The target is ferrous iron transport protein A from an Omnitrophica bacterium.

Target sequence: MRFRFRGNPVKNTCDNILPLAKLKVGQKGVVAYLQTANRQRLQKIMAMGILPGKTITLLQKFPSYVFQVGLSQFAVDRELAEAIILQDVDRIN

Starting minibinder: SLEAFNVAAFLRQLDGNKELSLQFVQAYMEFFESKDKEKRRRAREKMEELAEELEASVKDERNKRLLEHFFEHIEELIEEREAEEQ

Co-folded model of the target and the binder:
């Protein structure tokens, strides 16, 4: 398992790499990759047009995660919002 | 496959070597789609080698951290697949 020799577990402290669930309302980022082993969840996310390279803006966190992709808005649960890994969260402005 | 598209689309966004990226996607597909245990073992070893080369080819510091985060995810998927085969 050579991947495990790449670093310590604390490298998730980068503010530019966050799951959608951890954005603040009003923040936006670019989808890096979809982080889930659940094929059905992966299919749902992709069917919504949420693909690597798309820009997402978080609009609401309660009672559900509401976000915008292009002209469309979607409401999802926390598990789905945790699977969408964003990059460039502070750089799109 | 959807999983392979996810990987390919991610790597395409980085400033790493594109030929190494394509080879990584190919090894990824072989590991998760092949029914031959020895082909999967070789594919895992190939992914490990390519991961080192890909990281070396990426120069942007933010992309390096993103790639490390991604490889931790891939390692988890590999471990889950190997556990299911017991």
């Amino acid at each position: 398992m050579r991947f495990r020799f790449r670093g310590n577990p604390v490298k998730n402290t980068c503010d530019n790499i966050l799951p959608l669930a951890k954005l603040k309302v009003g923040q936006k980022g670019v989808v890096a990759y979809l982080q889930t082993a659940n094929r059905q969840r992966l299919q749902k996310i992709m069917a919504m047009g949420i693909l690597p390279g798309k820009t997402i803006t978080l609009l609401q966190k309660f009672p559900s995660y509401v976000f915008q992709v292009g002209l469309s808005q979607f409401a999802v649960d926390r598990e789905l919002a945790e699977a969408i890994i964003l990059q460039d969260v502070d750089r799109i402005n | 496959s959807l999983e392979a598209f996810n990987v390919a689309a991610f790597l395409r966004q980085l400033d790493g070597n594109k030929e190494l990226s394509l080879q990584f996607v190919q090894a990824y597909m072989e590991f998760f789609e092949s029914k031959d245990k020895e082909k999967r073992r070789r594919a895992r070893e190939k992914m490990e080698e390519l991961a080192e080369e890909l990281e070396a080819s990426v120069k942007d510091e933010r992309n390096k951290r993103l790639l490390e985060h991604f490889f931790e995810h891939i390692e988890e998927l590999i471990e889950e697949r190997e556990a299911e085969e017991q």

Every structure and binding outcome here is a prediction, and none was measured.

## Trial 1: L66G and E68A

The L66G/E68A variant showed far weaker predicted binding than the starting design, which remained the baseline (the best design so far). On binder helix 4, L66 had rested against target I17 and Q87, while E68 had no lasting contact. The variant could not be placed reliably on the target. Glycine removes a hydrophobic side chain and destabilizes helices, making L66G the likelier cause.

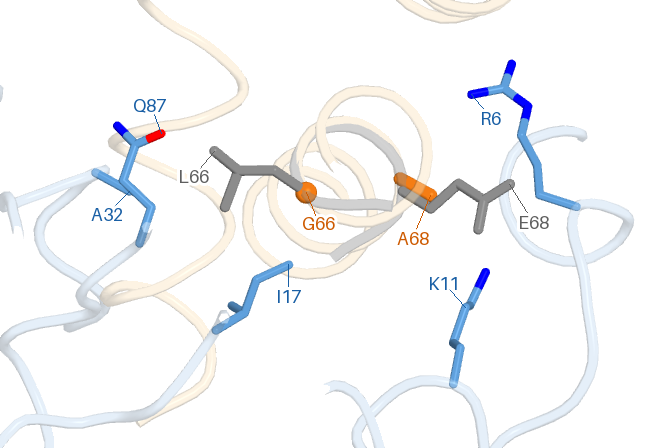
L66G and E68A overlaid on the earlier design's pose near target I17 and Q87, with old side chains gray, new ones orange and target residues blue. Each close-up shows one of several predicted models, with close polar atoms joined by dashes; the text goes by what most predictions agree on, which may be fewer bonds.

## Trial 2: Q13Y

With Q13Y, the modelled complex seemed more tightly bound. On helix 1, Q13 had hydrogen-bonded to target Q87 and the backbone of V31 and A32. Tyrosine gave up the backbone bonds but kept one to Q87, and lay against target A32, P52, G53 and Q87. A broad ring probably suits this patch of mostly small residues. Q13Y joined the baseline.

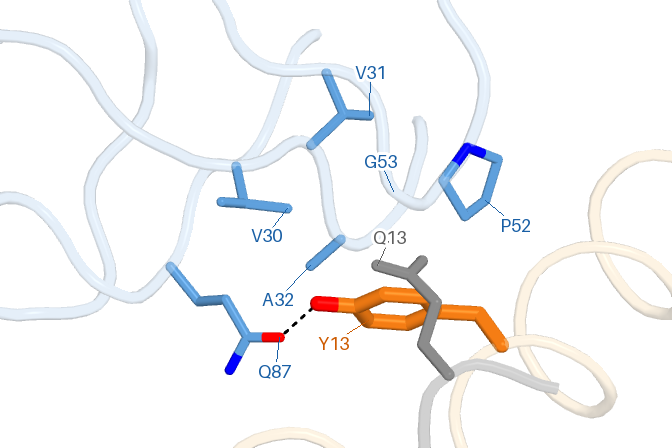
Q13Y beside target A32, P52, G53 and Q87.

## Trial 3: E45L and R65Y

Together, E45L and R65Y were predicted to be strongly affinity-reducing. Position 45, on helix 3, made no stable contact either way. On helix 4, R65 had only grazed the target, whereas tyrosine settled against target C14 and I17. That added contact does not explain the loss, and both replacements were dropped.

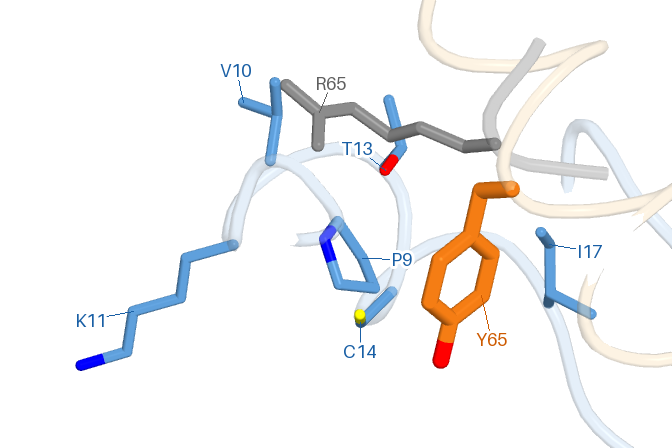
R65Y near target C14 and I17.

## Trial 4: M47L and L66I

In the presence of M47L and L66I, predicted binding appeared greatly diminished. M47, on helix 3, had no regular target partner, while L66 had touched target I17, A32 and Q87. No dependable binding pose emerged. Isoleucine's shape may have fitted poorly, or M47L may have disturbed the binder's own packing. Neither was kept.

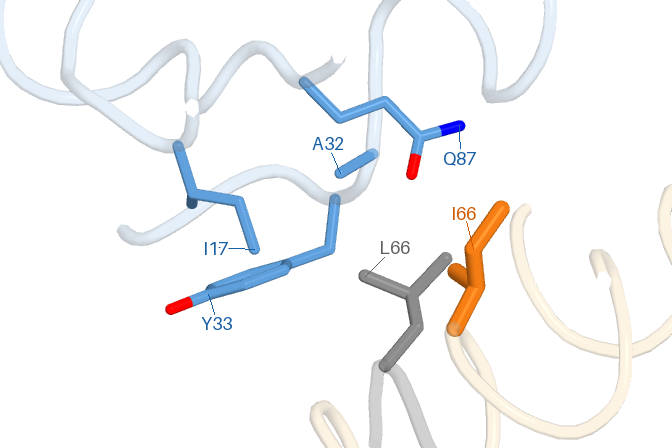
L66I with target I17, A32, Y33 and Q87.

## Trial 5: L2P and N6H

L2P and N6H were worth a look, because they improved predicted binding. L2 had lain against L42, Q43 and M46 of a target helix, while proline, which is well tolerated at the start of a helix, met target R39. Histidine preserved N6's hydrogen bond to the target L34 backbone and its contact with L42, and traded M46 for Y33 and L34. Its ring plausibly adds packing without sacrificing polarity, though either replacement could account for the gain. Both entered the baseline.

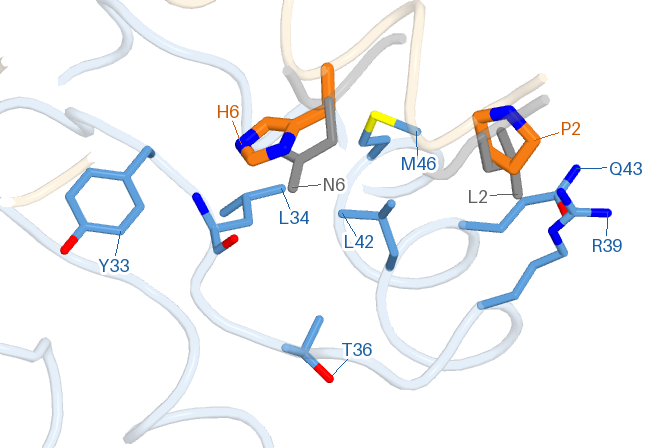
L2P and N6H alongside target Y33, L34, R39, L42 and M46.

## Trial 6: E48S, F70Q and E80R

The E48S/F70Q/E80R variant showed sharply reduced binding in the prediction. E48 had touched target F3, F70 on helix 4 had packed against target Y33, and E80 had brushed target A37. The variant's position on the target was uncertain. Exchanging an aromatic ring for a polar amide beside Y33 is one plausible cause. All three were discarded.

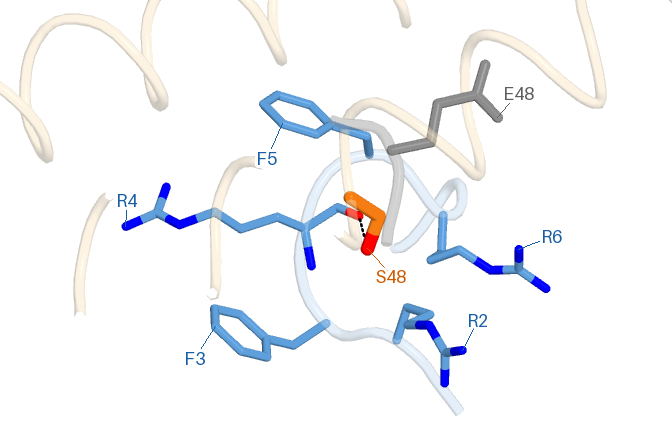
E48S near target R2, F3 and F5.

## Trial 7: R44I and F70H

With R44I and F70H, the computed complex seemed much more loosely bound. R44, on helix 3, had leaned on target F3, and F70 on target Y33. No trustworthy pose remained. Histidine is smaller and more polar than phenylalanine and may be a poor stand-in, but R44I could also have contributed. The baseline stood.

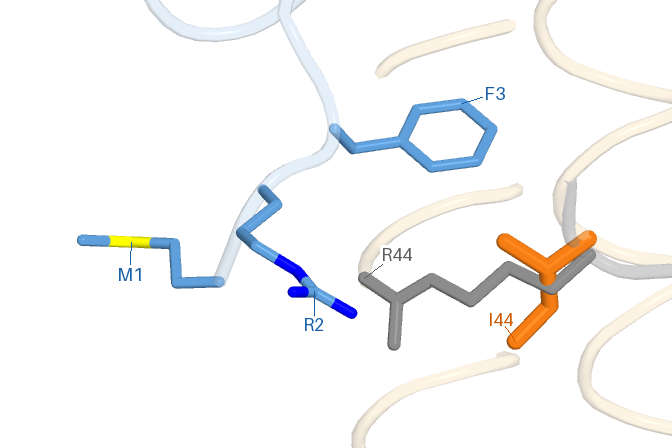
R44I superimposed on the earlier design's pose, near target M1, R2 and F3.

## Trial 8: S1N, F10Q and R65H

The combination of S1N, F10Q and R65H was predicted to reduce affinity severely. S1 and R65 had only skimmed the target, but F10, on helix 1, had covered target A32 and Y33. The variant found no convincing placement. A polar glutamine on that hydrophobic patch is the natural suspect, although it was not tried alone. None was retained.

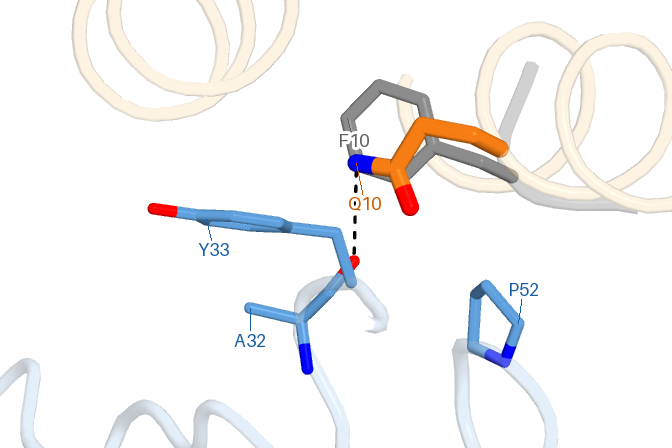
F10Q facing target A32, Y33 and P52.

## Trial 9: R44M, F70Y and E75Q

In the presence of R44M, F70Y and E75Q, modelled binding appeared much weaker. Positions 44 and 75 both lost contact with target F3, although Q75 gained a hydrogen bond to the target R4 backbone. Y70 still touched target Y33. The lost packing or tyrosine's extra hydroxyl may have been costly, but the contacts do not settle which. The baseline was unchanged.

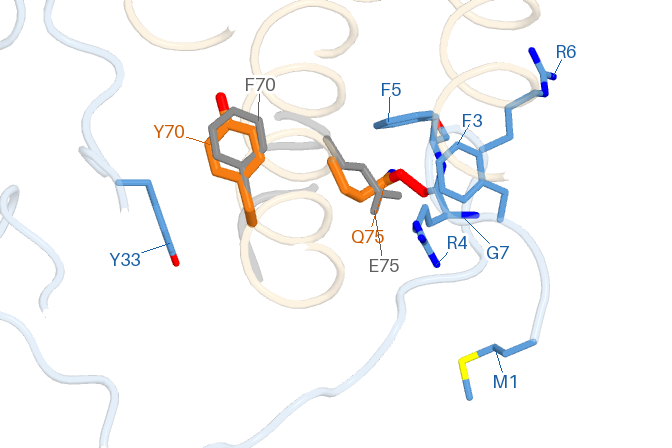
F70Y and E75Q with target F3, R4 and Y33.

## Trial 10: F70M

F70M merited a look, because by itself it badly impaired predicted binding. With methionine in place of the ring that met target Y33, the binder had no reliable pose. Hydrophobicity alone was apparently not enough, which suggests that phenylalanine's flat, rigid shape matters here. F70 stayed.

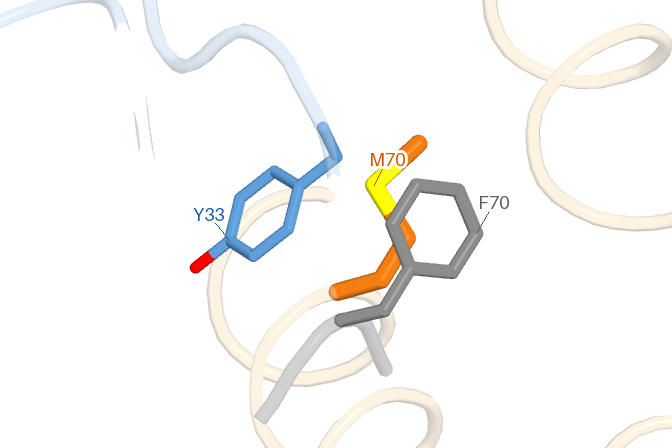
F70M next to target Y33.

## Trial 11: E72L

The E72L variant showed essentially unchanged predicted binding. On helix 4, glutamate had glanced off target R6, and leucine made fuller contact with it. That packing may have been too peripheral to matter, and E72L was not adopted.

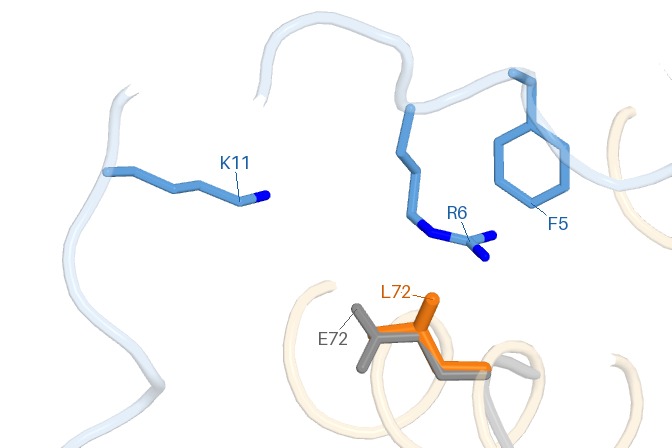
E72L near target F5, R6 and K11.

## Trial 12: E75D

With E75D, the modelled complex seemed about as tightly bound. The shorter aspartate, on helix 4, kept both the negative charge and the contact with target F3, which may be why little changed. E75 remained in the baseline.

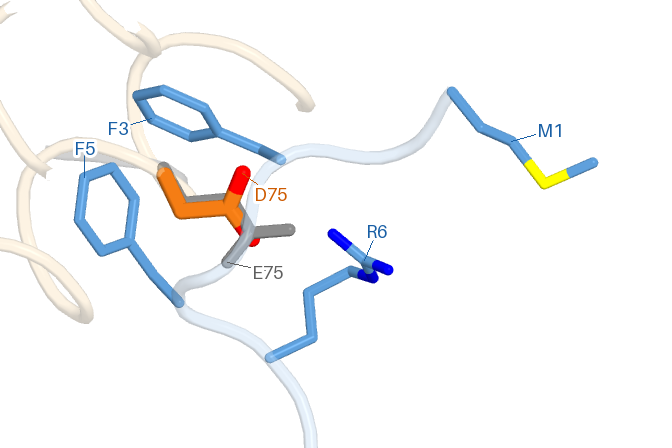
E75D beside target M1, F3 and F5.

## Trial 13: R62K

R62K came out roughly affinity-neutral in the prediction. Lysine preserved the salt bridge from helix 4 to target D88 and also lay against that residue. Either positive side chain seemed to serve, and the baseline kept R62.

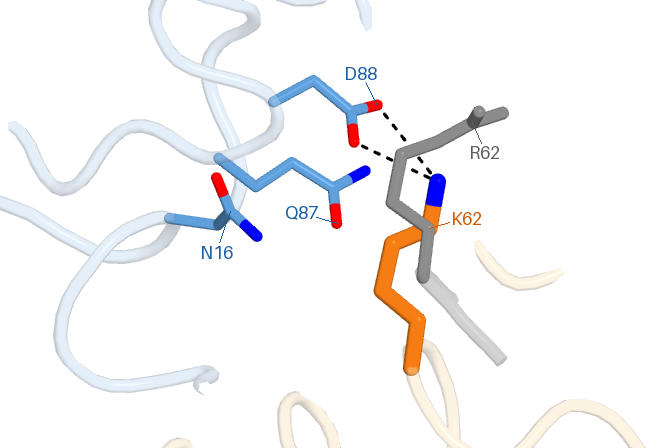
R62K with target Q87 and D88.

## Trial 14: E55L, L66V and E72A

In the presence of E55L, L66V and E72A, predicted binding appeared enhanced. L66 had by then been touching target A32 and Y33, whereas valine met I17 and Q87. L55, on helix 3, had no consistent contact, and A72 only brushed the target. Elsewhere, binder E52 gained a salt bridge to target R2.

Valine may let helix 4 seat better while keeping a hydrophobic contact. However, the similar isoleucine had fared badly in trial 4, and no replacement at 66 was tried alone, so the credit remained shared. All three were carried forward.

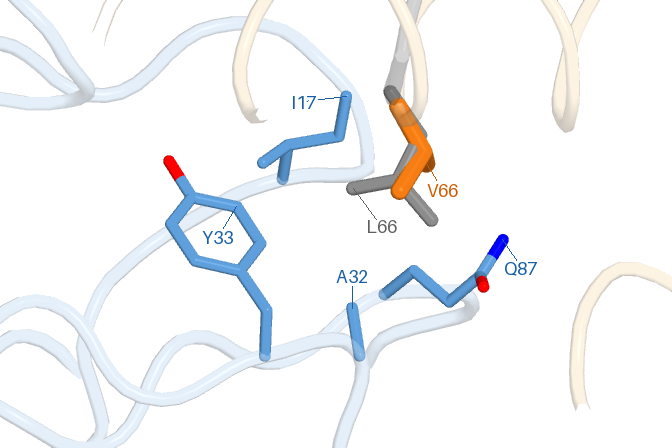
L66V among target I17, A32, Y33 and Q87.

## Trial 15: F10V, R12N and F71L

F10V, R12N and F71L deserved a look, since together they improved computed binding. Position 10 shifted from target A32 and Y33 to Y33 and P52, while binder Y13 and V66 picked up A32. Unlike the earlier glutamine, valine kept the site nonpolar, and its small size may have let its neighbors close in.

Position 12 stayed clear of the target. L71 lost the packing of F71 against target F3 and F5, and binder E52's salt bridge disappeared, so those contacts were apparently dispensable. The three replacements joined the baseline as a set.

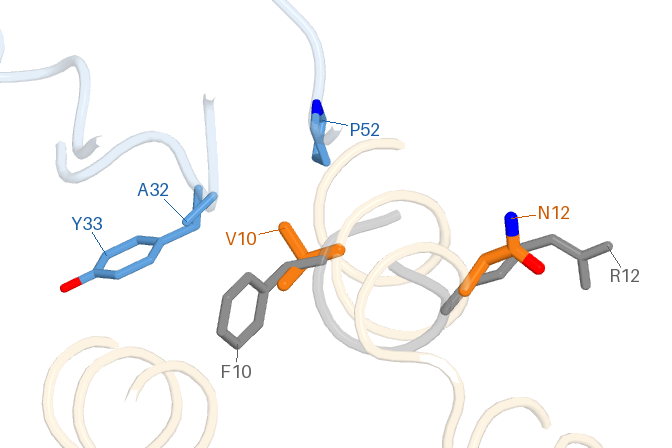
F10V and R12N near target A32, Y33 and P52.

## Trial 16: F70L, E76M and L77M

The F70L/E76M/L77M variant showed reduced predicted binding. Leucine still reached target Y33, but M77 lost L77's contact with target A37, and M76 merely grazed target P9. Binder H6 and Y13 also lost touch with target Y33 and A32, respectively. These changes suggest a looser fit across both binding helices, and the set was dropped.

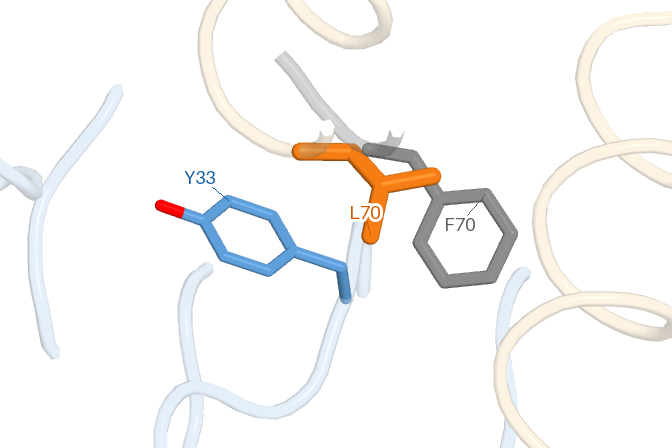
F70L against target Y33.

## Trial 17: F70A and E76T

With F70A and E76T, the predicted complex seemed far more loosely bound. E76 had no persistent target contact, while alanine removed the ring that met target Y33. No credible pose was found. Given the result for F70M, the missing ring was the probable cause. Neither replacement was kept.

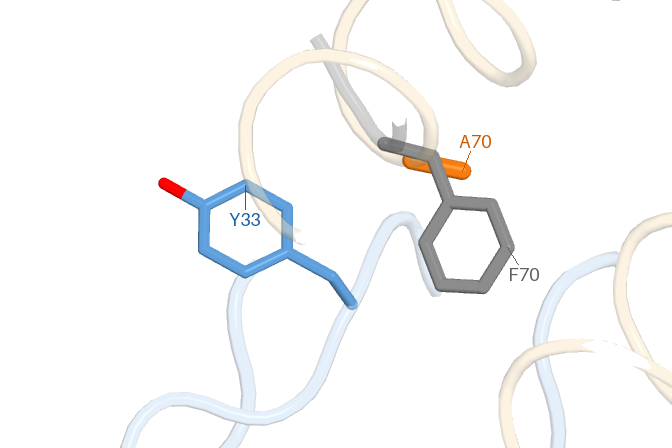
F70A opposite target Y33.

## Trial 18: A9P, Y13W and R65L

A9P, Y13W and R65L were jointly predicted to be strongly affinity-reducing. A9 had sat against target P52, Y13 had covered the adjoining patch and hydrogen-bonded to target Q87, and R65 had been marginal. The variant could not be positioned with confidence. Proline may have broken helix 1, and tryptophan is bulkier than tyrosine and lacks its hydroxyl. The baseline held.

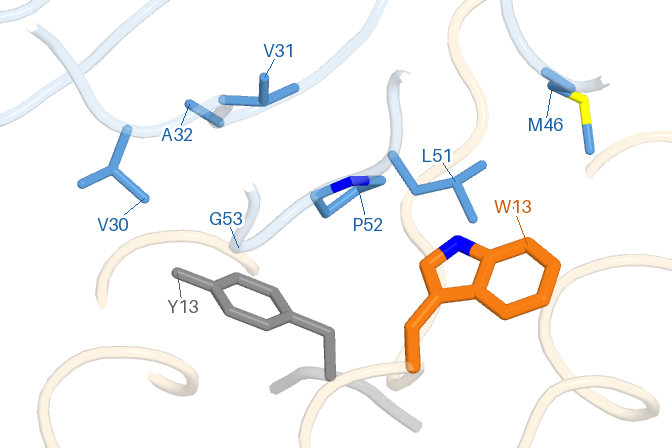
Y13W near target V30, A32, P52 and G53.

## Trial 19: H6W and E76A

In the presence of H6W and E76A, predicted binding appeared greatly diminished. Tryptophan lay against target L34, M46, I50, L51 and P52, but lost histidine's hydrogen bond to the L34 backbone and its contacts with Y33 and L42. Binder V10 also lost target P52, while position 76 stayed out of contact. The hydrophobic bulk probably failed to repay the lost bond and altered fit. Both were dropped.

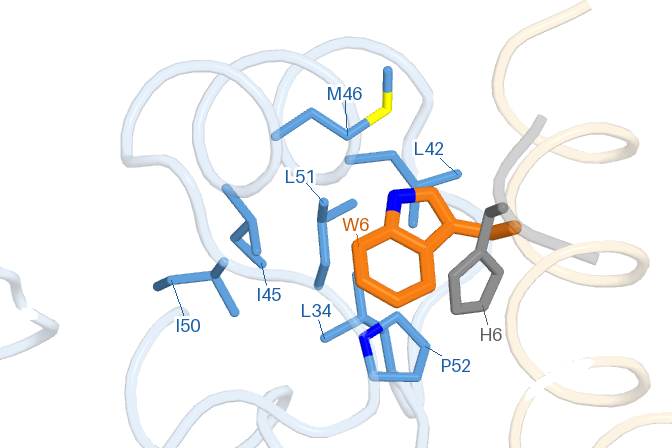
H6W with target L34, M46, I50, L51 and P52.

## What this target wants

The best design came from trial 15 and carried L2P, N6H, F10V, R12N, Q13Y, E55L, L66V, F71L and E72A. It was predicted to bind far better than the start, with a confidently modelled interface.

Final sequence: SPEAFHVAAVLNYLDGNKELSLQFVQAYMEFFESKDKEKRRRAREKMEELAEELLASVKDERNKRVLEHFLAHIEELIEEREAEEQ

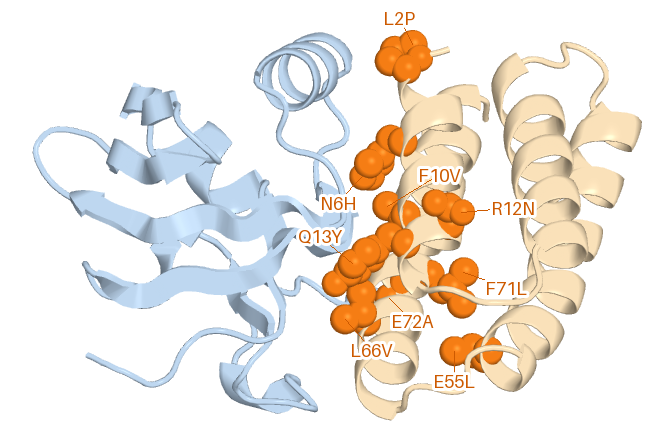
The final complex, with the target pale blue, the binder pale orange and side chains that differ from the start as orange spheres.

The predictions favor binder helices 1 and 4 gathering around the target strand that holds A32, Y33 and L34. On helix 1, they favor tyrosine at 13, covering target P52 and G53 and hydrogen-bonding to Q87. This was the only gain traced to a single replacement. They also favor a modest polar side chain at 6 that bonds to the target L34 backbone, and small nonpolar residues at 9 and 10. Binder P2, E3 and F5 meet the target helix, with E3 pairing with its R39.

On helix 4, the predictions favor phenylalanine at 70 against target Y33, which binder H69 and H73 also touch. Every variant that replaced F70 fared worse, though only methionine was tried alone. They also favor a compact hydrophobic residue at 66, with valine in the best design, and a positive charge at 62 for target D88.

Within the limits of combined replacements, the predictions argue against glycine at 66, glutamine at 10, proline in the middle of helix 1, and tryptophan at 6 or 13. Extra packing at the edges, as at 65 and 72, brought no predicted benefit in these trials.